Let's begin with the starting design and how it sat. It was a 71-residue minibinder, set against a zinc-ribbon domain-containing protein from Sphingomonadaceae.

The target sequence, possibly a single domain of that protein: MARYVNGLKVPTAIFEAAAFHYDVKVSCRCGHTAVFAPHGLWWKFYRKGWHDNFFDARERFYCRMCWLAAKRKVRPIRVESVKQLIVVELPLPDERIWKRERKRFRG

The starting binder: MSKPARELKERFSELLEKYKDTMSEEAYVLMMDVYDDAEEAFEKAKSDKERRRIRDMAIRELERILKEDQQ

The predicted pose of the binder on its target:
């Protein structure tokens, strides 16, 4: 579940980022970063059945720059919530499923 | 690794390299999904015919994603 900093909910999972209107930043040790709009990213994880807490989510990303350089799947060192104007947009969720899961959320 | 799996990996790598300067991060993520799904399907495949089908379907999808990205 979300944690609180100074009384504000801070996302600890992709679903929470979507619910709280944060974007998701993924950072590789090589310096490459990508920032995702949260709902499409959540939908990808939901369809795959993947756990979406930020710690476990690291296992599901592969750095583009590392693949180009070495053809290796390199996991990010960090997944975190941020606010940013220019983001990677993935296909959006089925609205009925999103609303159902949001309604079930208790934080 | 099976021959169809090697051919898919080679084509995937070729496309990423050829379009590395113009490909969006969105296209990369979608193409990597196709590649990962194909790798999983290869593990479950029971015949060479099925593996060739997996390869062909994956390549078609990779090329479709890239074509849309490059318009």
């Amino acid at each position: 579940m979300a944690r609180y900093v100074n009384g504000l909910k801070v996302p600890t999972a992709i679903f929470e980022a979507a619910a709280f209107h944060y974007d998701v930043k993924v950072s590789c040790r090589c310096g490459h970063t990508a920032v995702f709009a949260p709902h499409g990213l959540w939908w990808k994880f939901y369809r795959k059945g993947w756990h979406d807490n930020f710690f476990d989510a690291r296992e599901r990303f592969y750095c583009r720059m590392c693949w180009l350089a070495a053809k290796r799947k390199v996991r990010p060192i960090r997944v975190e919530s941020v606010k940013q104007l220019i983001v990677v947009e993935l296909p959006l969720p089925d609205e009925r499923i999103w609303k159902r899961e949001r309604k079930r959320f208790r934080g | 690794m099976s021959k169809p799996a090697r051919e898919l990996k080679e084509r995937f790598s070729e496309l990423l390299e050829k379009y590395k300067d113009t490909m969006s991060e969105e296209a990369y993520v979608l193409m990597m999904d196709v590649y990962d799904d194909a790798e999983e399907a290869f593990e479950k495949a029971k015949s060479d015919k099925e593996r060739r089908r997996i390869r062909d379907m994956a390549i078609r999808e990779l090329e479709r994603i890239l074509k849309e990205d490059q318009q």

The structures you will meet here were computed, and every shift in binding was likewise a prediction, never a measurement.

From the binder's first helix, Lys9, Phe12 and Leu16 gathered around target Trp67, while Ser13 touched target Lys71. In the following loop, Lys20 and Met23 reached target Leu68 and Arg64, respectively.

The second helix supplied most of the contacts. Its Tyr28 and Met32 lay against target Tyr62, and its Val29 and Leu30 met a nonpolar patch formed by target Phe36, Leu90 and Pro91. Its acidic residues formed salt bridges with the target: Glu25 with Arg64, Asp33 with Lys44, Asp37 with Lys48, and Asp36 and Glu39 with Lys73.

Each variant was compared with the best design up to that point, which I'll call the reference. Changes are named by their position in the binder.

## Glu26Asp

With Glu26Asp, the modelled interface deteriorated sharply. Early in the second helix, the glutamate had rested against target Glu89. The shorter aspartate touched target Val88 and hydrogen-bonded to the Glu89 backbone, but binder Tyr28 lost its packing with target Tyr62 and Cys63, and binder Met32 left target Trp67. Holding a negative charge on a shorter side chain beside an acidic neighbour may have unsettled the helix's fit.

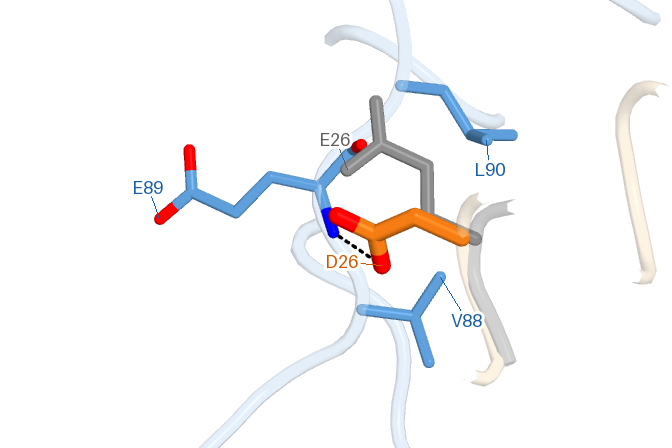
Glu26Asp beside target Val88, Glu89 and Leu90, with the old side chain in gray, the new one in orange and the target's residues in blue. In every panel, a dashed line is a polar contact in that particular model; the text counts only contacts that most of the models share.

## Asp37Thr

Asp37Thr was predicted to destabilize the complex. The second helix's salt bridge to target Lys48 became a hydrogen bond, and binder Tyr28 lost its contacts with target Tyr62. A neutral hydroxyl was probably a poor substitute for a carboxylate facing a lysine.

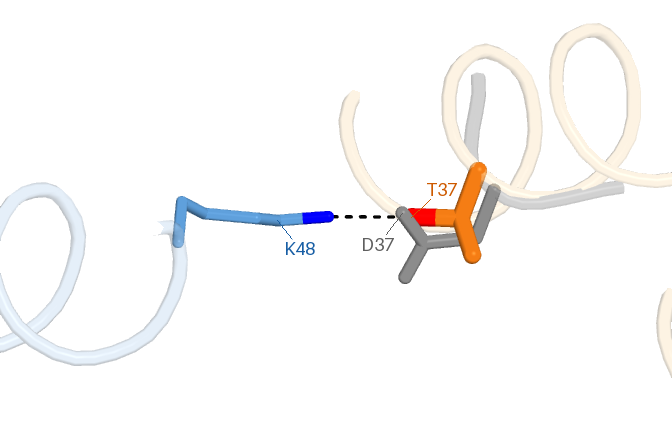
Asp37Thr and target Lys48.

## Tyr35Glu

Tyr35Glu made the modelled interface deteriorate badly, to the point that the binder could not be placed reliably. The tyrosine, on the second helix, had lain against target Lys73. You might expect an acid to suit a lysine, but binder Asp36 and Glu39 already paired with this one. Perhaps the ring's broad surface mattered more than another charge, though there was no trustworthy structure to check.

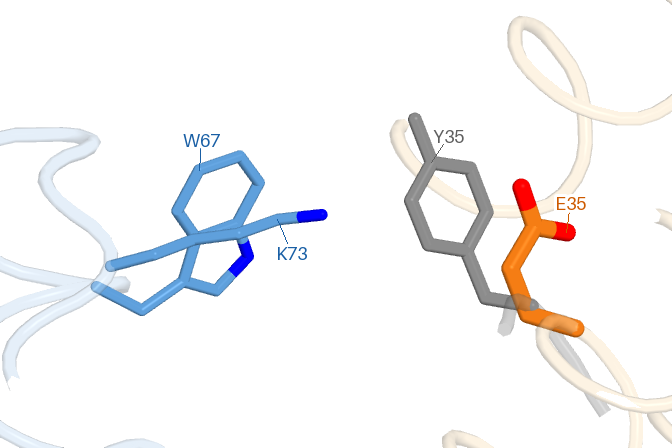
Tyr35Glu with target Trp67 and Lys73.

## Lys20Phe

For Lys20Phe, the prediction was a less stable complex, so the reference stood. The loop lysine had touched target Leu68. Phenylalanine kept that contact and added target Met65, while binder Tyr28 slipped off target Cys63. An aromatic ring between nonpolar side chains looked reasonable, and the contacts offered no clear account of the setback.

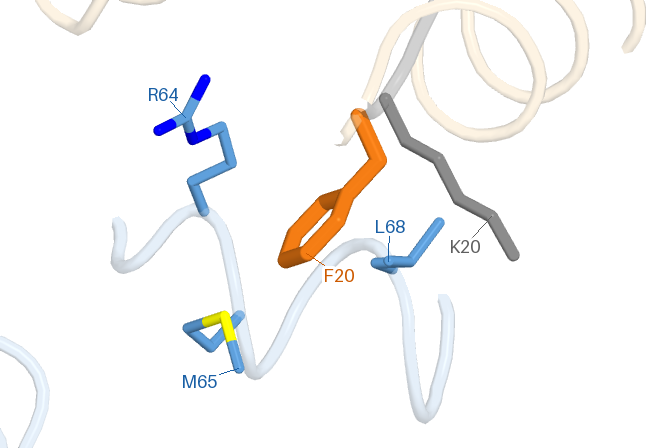
Lys20Phe near target Arg64, Met65 and Leu68.

## Glu25Trp

Glu25Trp was predicted to destabilize the complex severely, leaving the binder's position uncertain. Consider what this glutamate had done at the start of the second helix: it hydrogen-bonded to target His32, fitted against Ala34 and Val88, and formed a salt bridge with Arg64. A bulky, uncharged indole probably matched neither the space nor those polar partners.

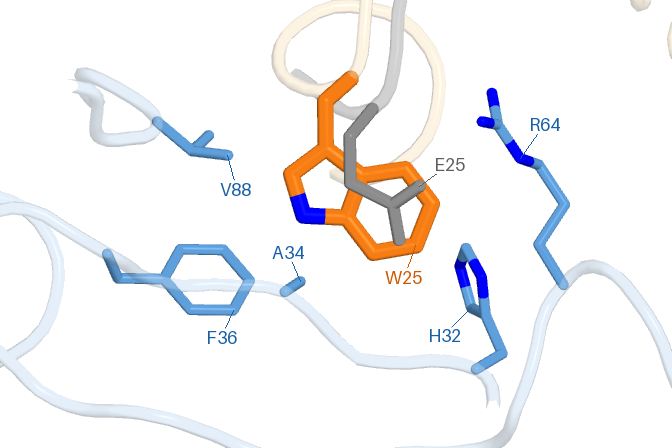
Glu25Trp among target His32, Ala34, Phe36, Arg64 and Val88.

## Asp37Asn

The modelled interface deteriorated with Asp37Asn. Like threonine, asparagine offered target Lys48 a hydrogen bond in place of the salt bridge. Binder Tyr28 also shifted, gaining a hydrogen bond to the backbone of target Arg64 but losing its packing with Tyr62 and Cys63. Because asparagine is nearly the shape of aspartate, this comparison pointed to the charge as the useful feature.

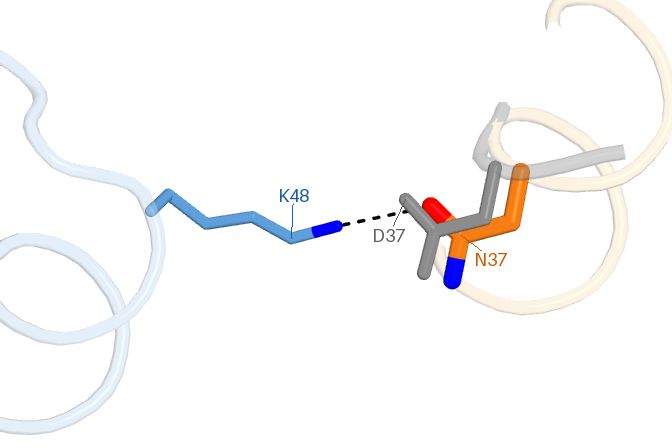
Asp37Asn facing target Lys48.

## Asp36Gln

Asp36Gln left the modelled interface essentially unchanged, and was not carried forward. On the second helix, glutamine preserved the aspartate's hydrogen bond and packing with target Tyr62 but gave up the salt bridge to Lys73. The backbone bond from binder Met23 to target Arg64 also went. This charge seemed dispensable, possibly because binder Glu39 paired with the same lysine.

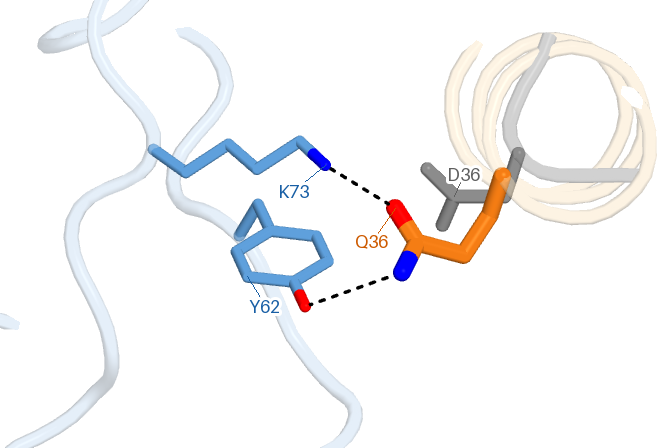
Asp36Gln with target Tyr62 and Lys73.

## Ser13Phe

Ser13Phe was predicted to destabilize the complex. The serine, in the first helix, had touched only target Lys71, whereas the ring also reached Trp67. Meanwhile, binder Leu16 moved from target Trp67 to Leu68, binder Lys20 lost Leu68, and binder Glu25 lost its hydrogen bond to target His32. The added bulk seemed to displace neighbours that already fitted.

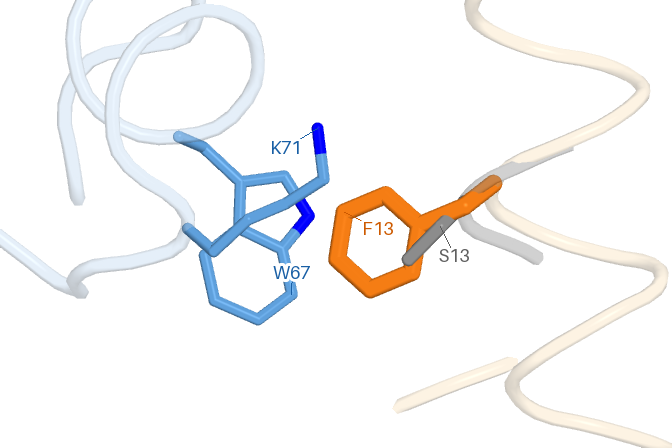
Ser13Phe alongside target Trp67 and Lys71.

## Val29Ala

A large deterioration of the modelled interface followed Val29Ala. From the second helix, valine had nestled against target Phe36 and Leu90, which alanine could only graze. Binder Glu25 also lost target Ala34, and binder Tyr28 lost its hydrogen bond to the backbone of target Tyr62. Removing two methyl groups probably left this hydrophobic spot underfilled and loosened its surroundings.

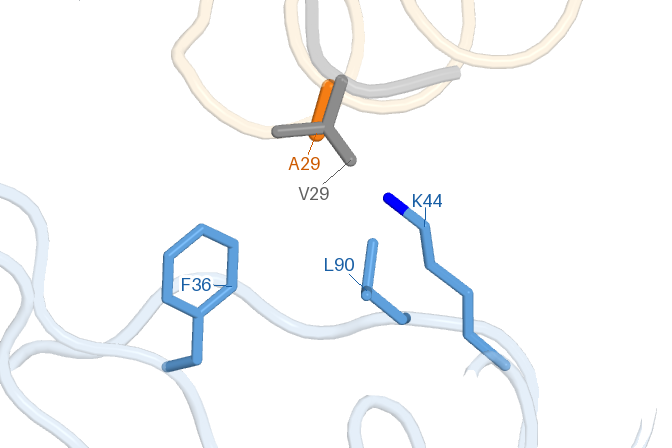
Val29Ala with target Phe36, Lys44 and Leu90.

## Glu39His

With Glu39His, the complex was predicted to lose stability. The glutamate, farther along the second helix, had formed a salt bridge with target Lys73, but histidine found no lasting partner. Binder Tyr28 and Met32 also lost touch with target Cys63 and Trp67, respectively. Histidine is mostly neutral at physiological pH, which likely made it a poor match for the lysine.

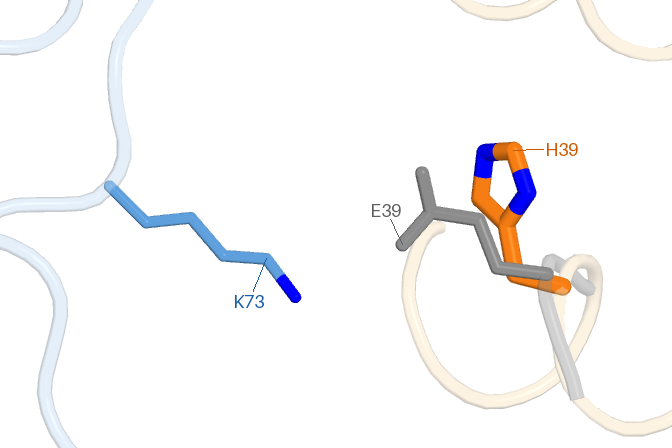
Glu39His and target Lys73.

## Tyr19Phe

Tyr19Phe made no appreciable difference to the modelled interface, and the starting design remained the reference. Neither ring at this first-helix position kept up a contact with the target, so the missing hydroxyl presumably had no role there.

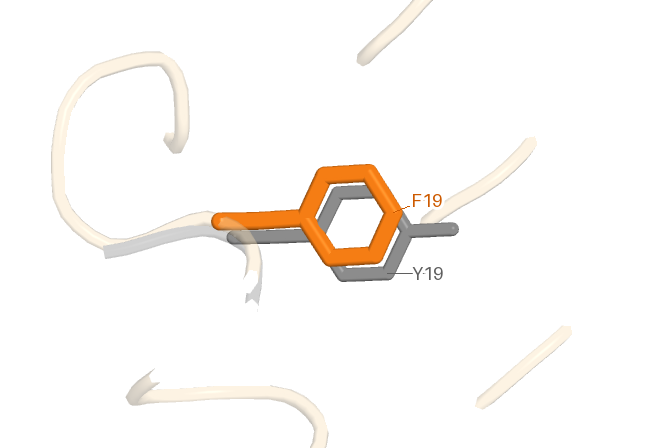
Tyr19Phe, with no target residue near enough to be drawn.

## Glu26Arg

With Glu26Arg, the modelled interface improved, and this variant became the reference. Where glutamate had simply leaned on target Glu89, arginine hydrogen-bonded to its backbone. The gain came even though binder Ser13 lost target Lys71 and binder Met23 lost its backbone bond to target Arg64.

Recall that aspartate had also bonded to the Glu89 backbone and fared much worse, so that bond alone could not be the explanation. A long, positive side chain beside an acidic target residue was the likelier advantage.

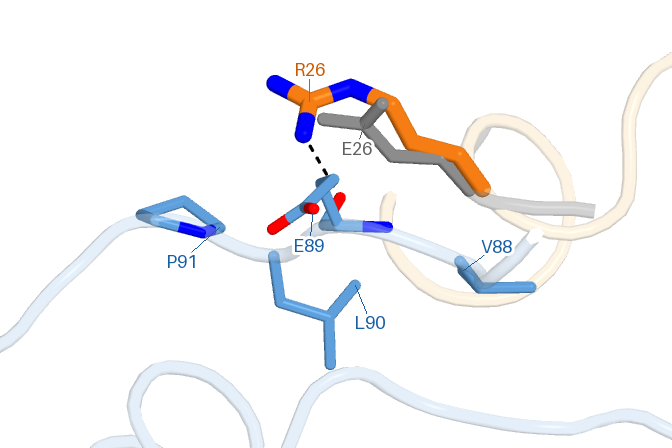
Glu26Arg next to target Val88, Glu89, Leu90 and Pro91.

## Asp37Val

Asp37Val, made on the Arg26 reference, was predicted to destabilize the complex greatly, and no dependable arrangement of the two chains emerged. Valine could offer target Lys48 neither the original salt bridge nor a hydrogen bond. Taken with threonine and asparagine, this suggested an order of preference: an acid first, neutral polar groups next, and a nonpolar group last.

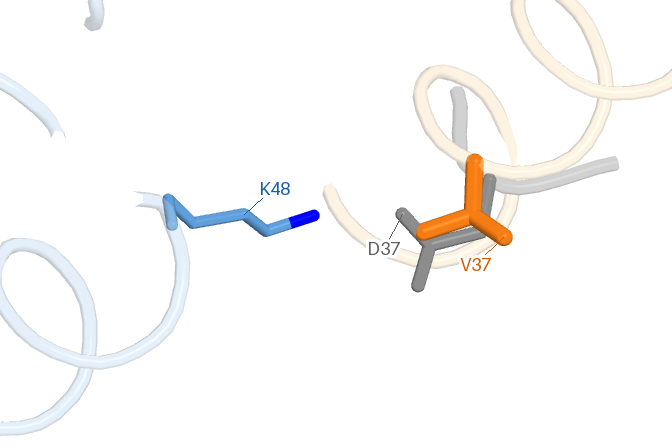
Asp37Val opposite target Lys48.

## Met23Gln

Met23Gln was predicted to stabilize the complex, and it joined Arg26 in the reference. The loop methionine had only brushed target Arg64, whereas glutamine hydrogen-bonded to it. The backbone of binder Lys20 also bonded to Arg64, and binder Ser13 regained target Lys71, although binder Glu25 gave up its salt bridge with Arg64. An amide can accept a hydrogen bond from arginine, which may have helped the loop settle.

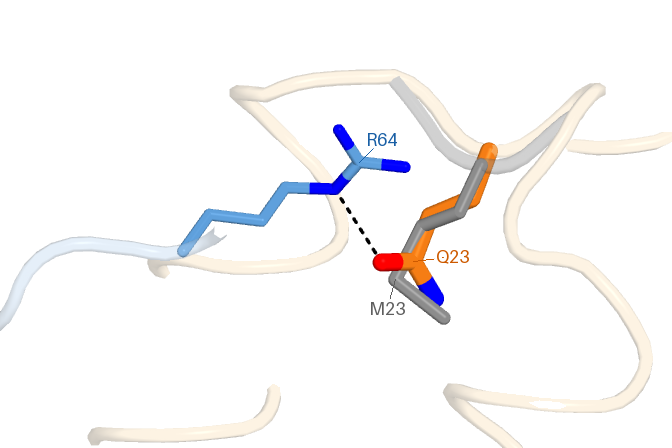
Met23Gln and target Arg64.

## Lys9Arg

Under Lys9Arg, the modelled interface held about steady, so Lys9 stayed. In this reference, the first-helix lysine only skimmed target Trp67 and Lys71. Arginine made a hydrogen bond to the Lys71 backbone, but a bond at the edge of the site may have been worth little more than the bonds to water it replaced.

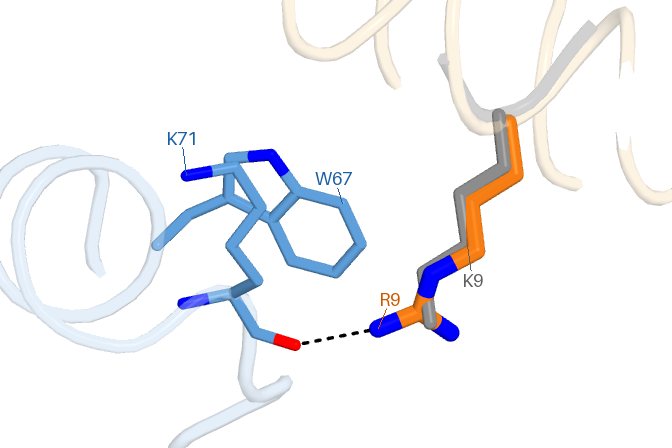
Lys9Arg near target Trp67 and Lys71.

## Asp36Ser

Asp36Ser improved the modelled interface and was carried forward with Arg26 and Gln23. The salt bridge to target Lys73 became a hydrogen bond, and binder Tyr35 gained packing against that lysine, a contact it had made in the starting design. Glutamine had already suggested that the charge was optional here. Serine's small size may have supplied the benefit, leaving room for the lysine to lie against the tyrosine.

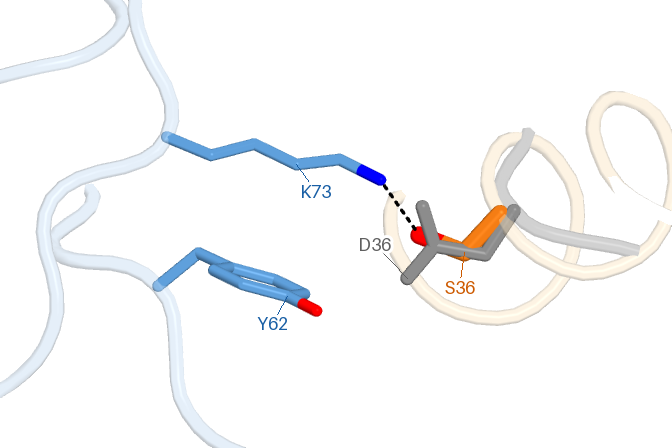
Asp36Ser with target Tyr62 and Lys73.

## Phe12Leu

Phe12Leu was predicted to destabilize the complex heavily. The first-helix phenylalanine had pressed against target Trp67, but leucine kept no stable hold on the target. Binder Lys9 also lost Trp67, Met32 lost target Tyr62, and Ser36 lost target Lys73. Binder Tyr28 moved onto Trp67, and binder Glu17 and Glu40 found salt bridges with target Lys71 and Lys48, yet these did not compensate. The tryptophan apparently needed the reach and flat surface of an aromatic partner.

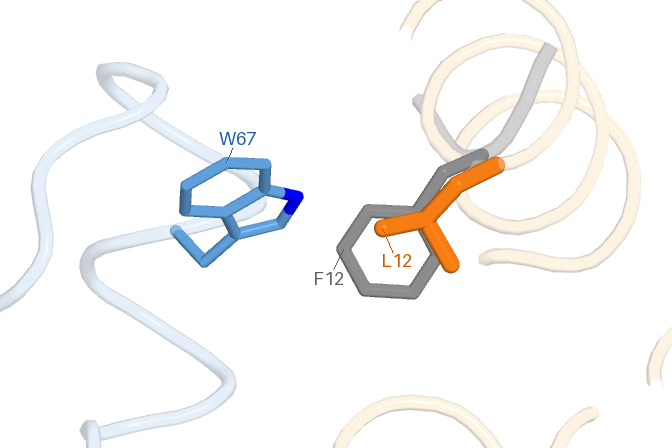
Phe12Leu beside target Trp67.

## Met32Asp

The modelled interface deteriorated steeply with Met32Asp. From the middle of the second helix, methionine had spanned target Tyr62 and Trp67, while aspartate only hydrogen-bonded to Tyr62. Binder Lys9 and Phe12 came away from Trp67, and Ser13 from target Lys71. Salt bridges gained by binder Glu17 and Glu25 did not make up the loss. A short, charged side chain probably disrupted the nonpolar cluster that both helices shared around the tryptophan.

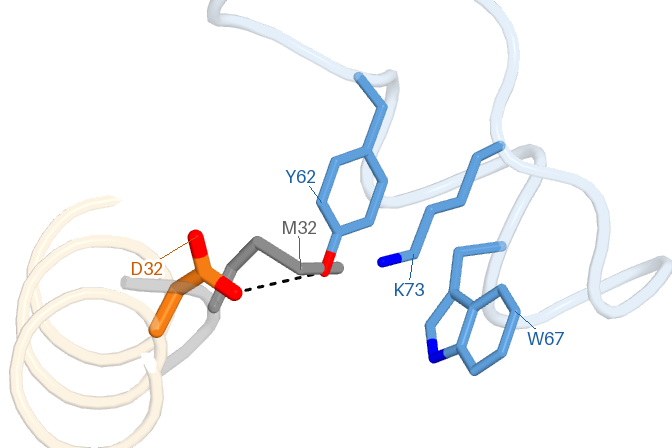
Met32Asp among target Tyr62, Trp67 and Lys73.

## Gln23Met

Gln23Met, which restored the original loop residue, left the predicted stability of the complex about level, and the reference kept Gln23. Glutamine's hydrogen bond and packing with target Arg64 gave way to a faint touch, while binder Glu25 traded packing with that arginine for a salt bridge. The two arrangements may have offset each other. With Ser36 present, glutamine's earlier advantage was no longer evident, so I would treat it with some caution.

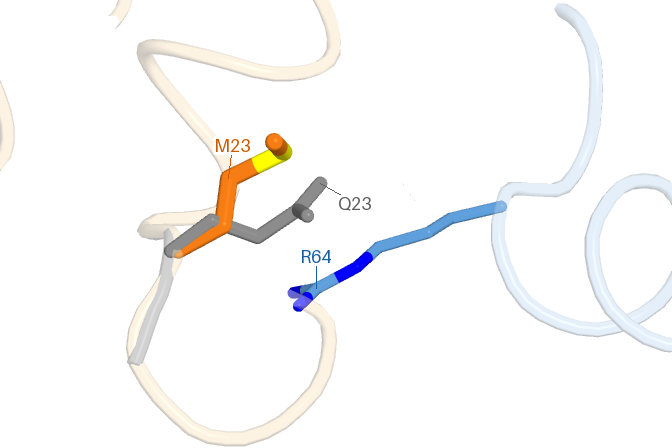
Gln23Met and target Arg64.

## The design and its target

The best design overall carried Met23Gln+Glu26Arg+Asp36Ser. Its modelled interface was confidently placed and greatly improved over the start.

The final binder sequence: MSKPARELKERFSELLEKYKDTQSERAYVLMMDVYSDAEEAFEKAKSDKERRRIRDMAIRELERILKEDQQ

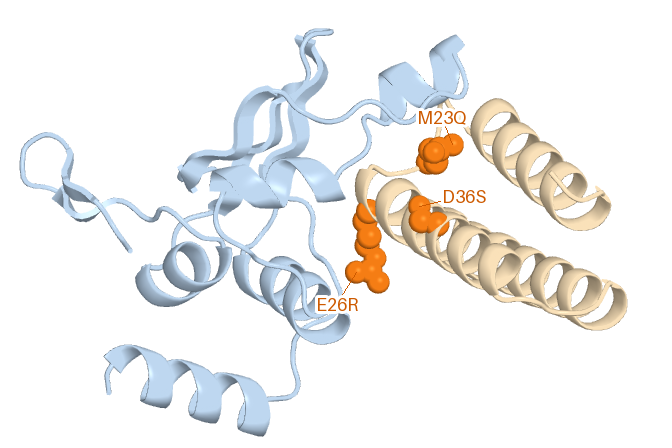
The whole final complex, with the target in pale blue, the binder in pale orange and the side chains that differ from the start as orange spheres.

So what does this target want from a binder? First, the predictions favor well-fitted nonpolar contacts. That means an aromatic ring at binder position 12 against target Trp67, a long nonpolar side chain at 32 across Tyr62 and Trp67, and valine-sized bulk at 29 against Phe36 and Leu90. They also favor keeping the tyrosine at 35, which lay against both Trp67 and Lys73 in the final model. Binder Tyr28 and Asp33 held their contacts too, but neither was varied, so their importance went untested.

Around that core, the predictions favor acids at binder position 25 near target His32 and Arg64, at 37 for Lys48, and at 39 for Lys73. They prefer arginine at 26 beside target Glu89 and a small polar serine at 36. Glutamine at 23 was a less certain preference, and the conservative changes at 9 and 19 made little difference.

They argue against shrinking or charging the nonpolar core, neutralizing position 37 or 39, putting a short acid at 26, and introducing large rings at 13, 20 or 25. Several variants gained a contact and still fared worse in the models, so judge each new side chain by what happens to its neighbours as well.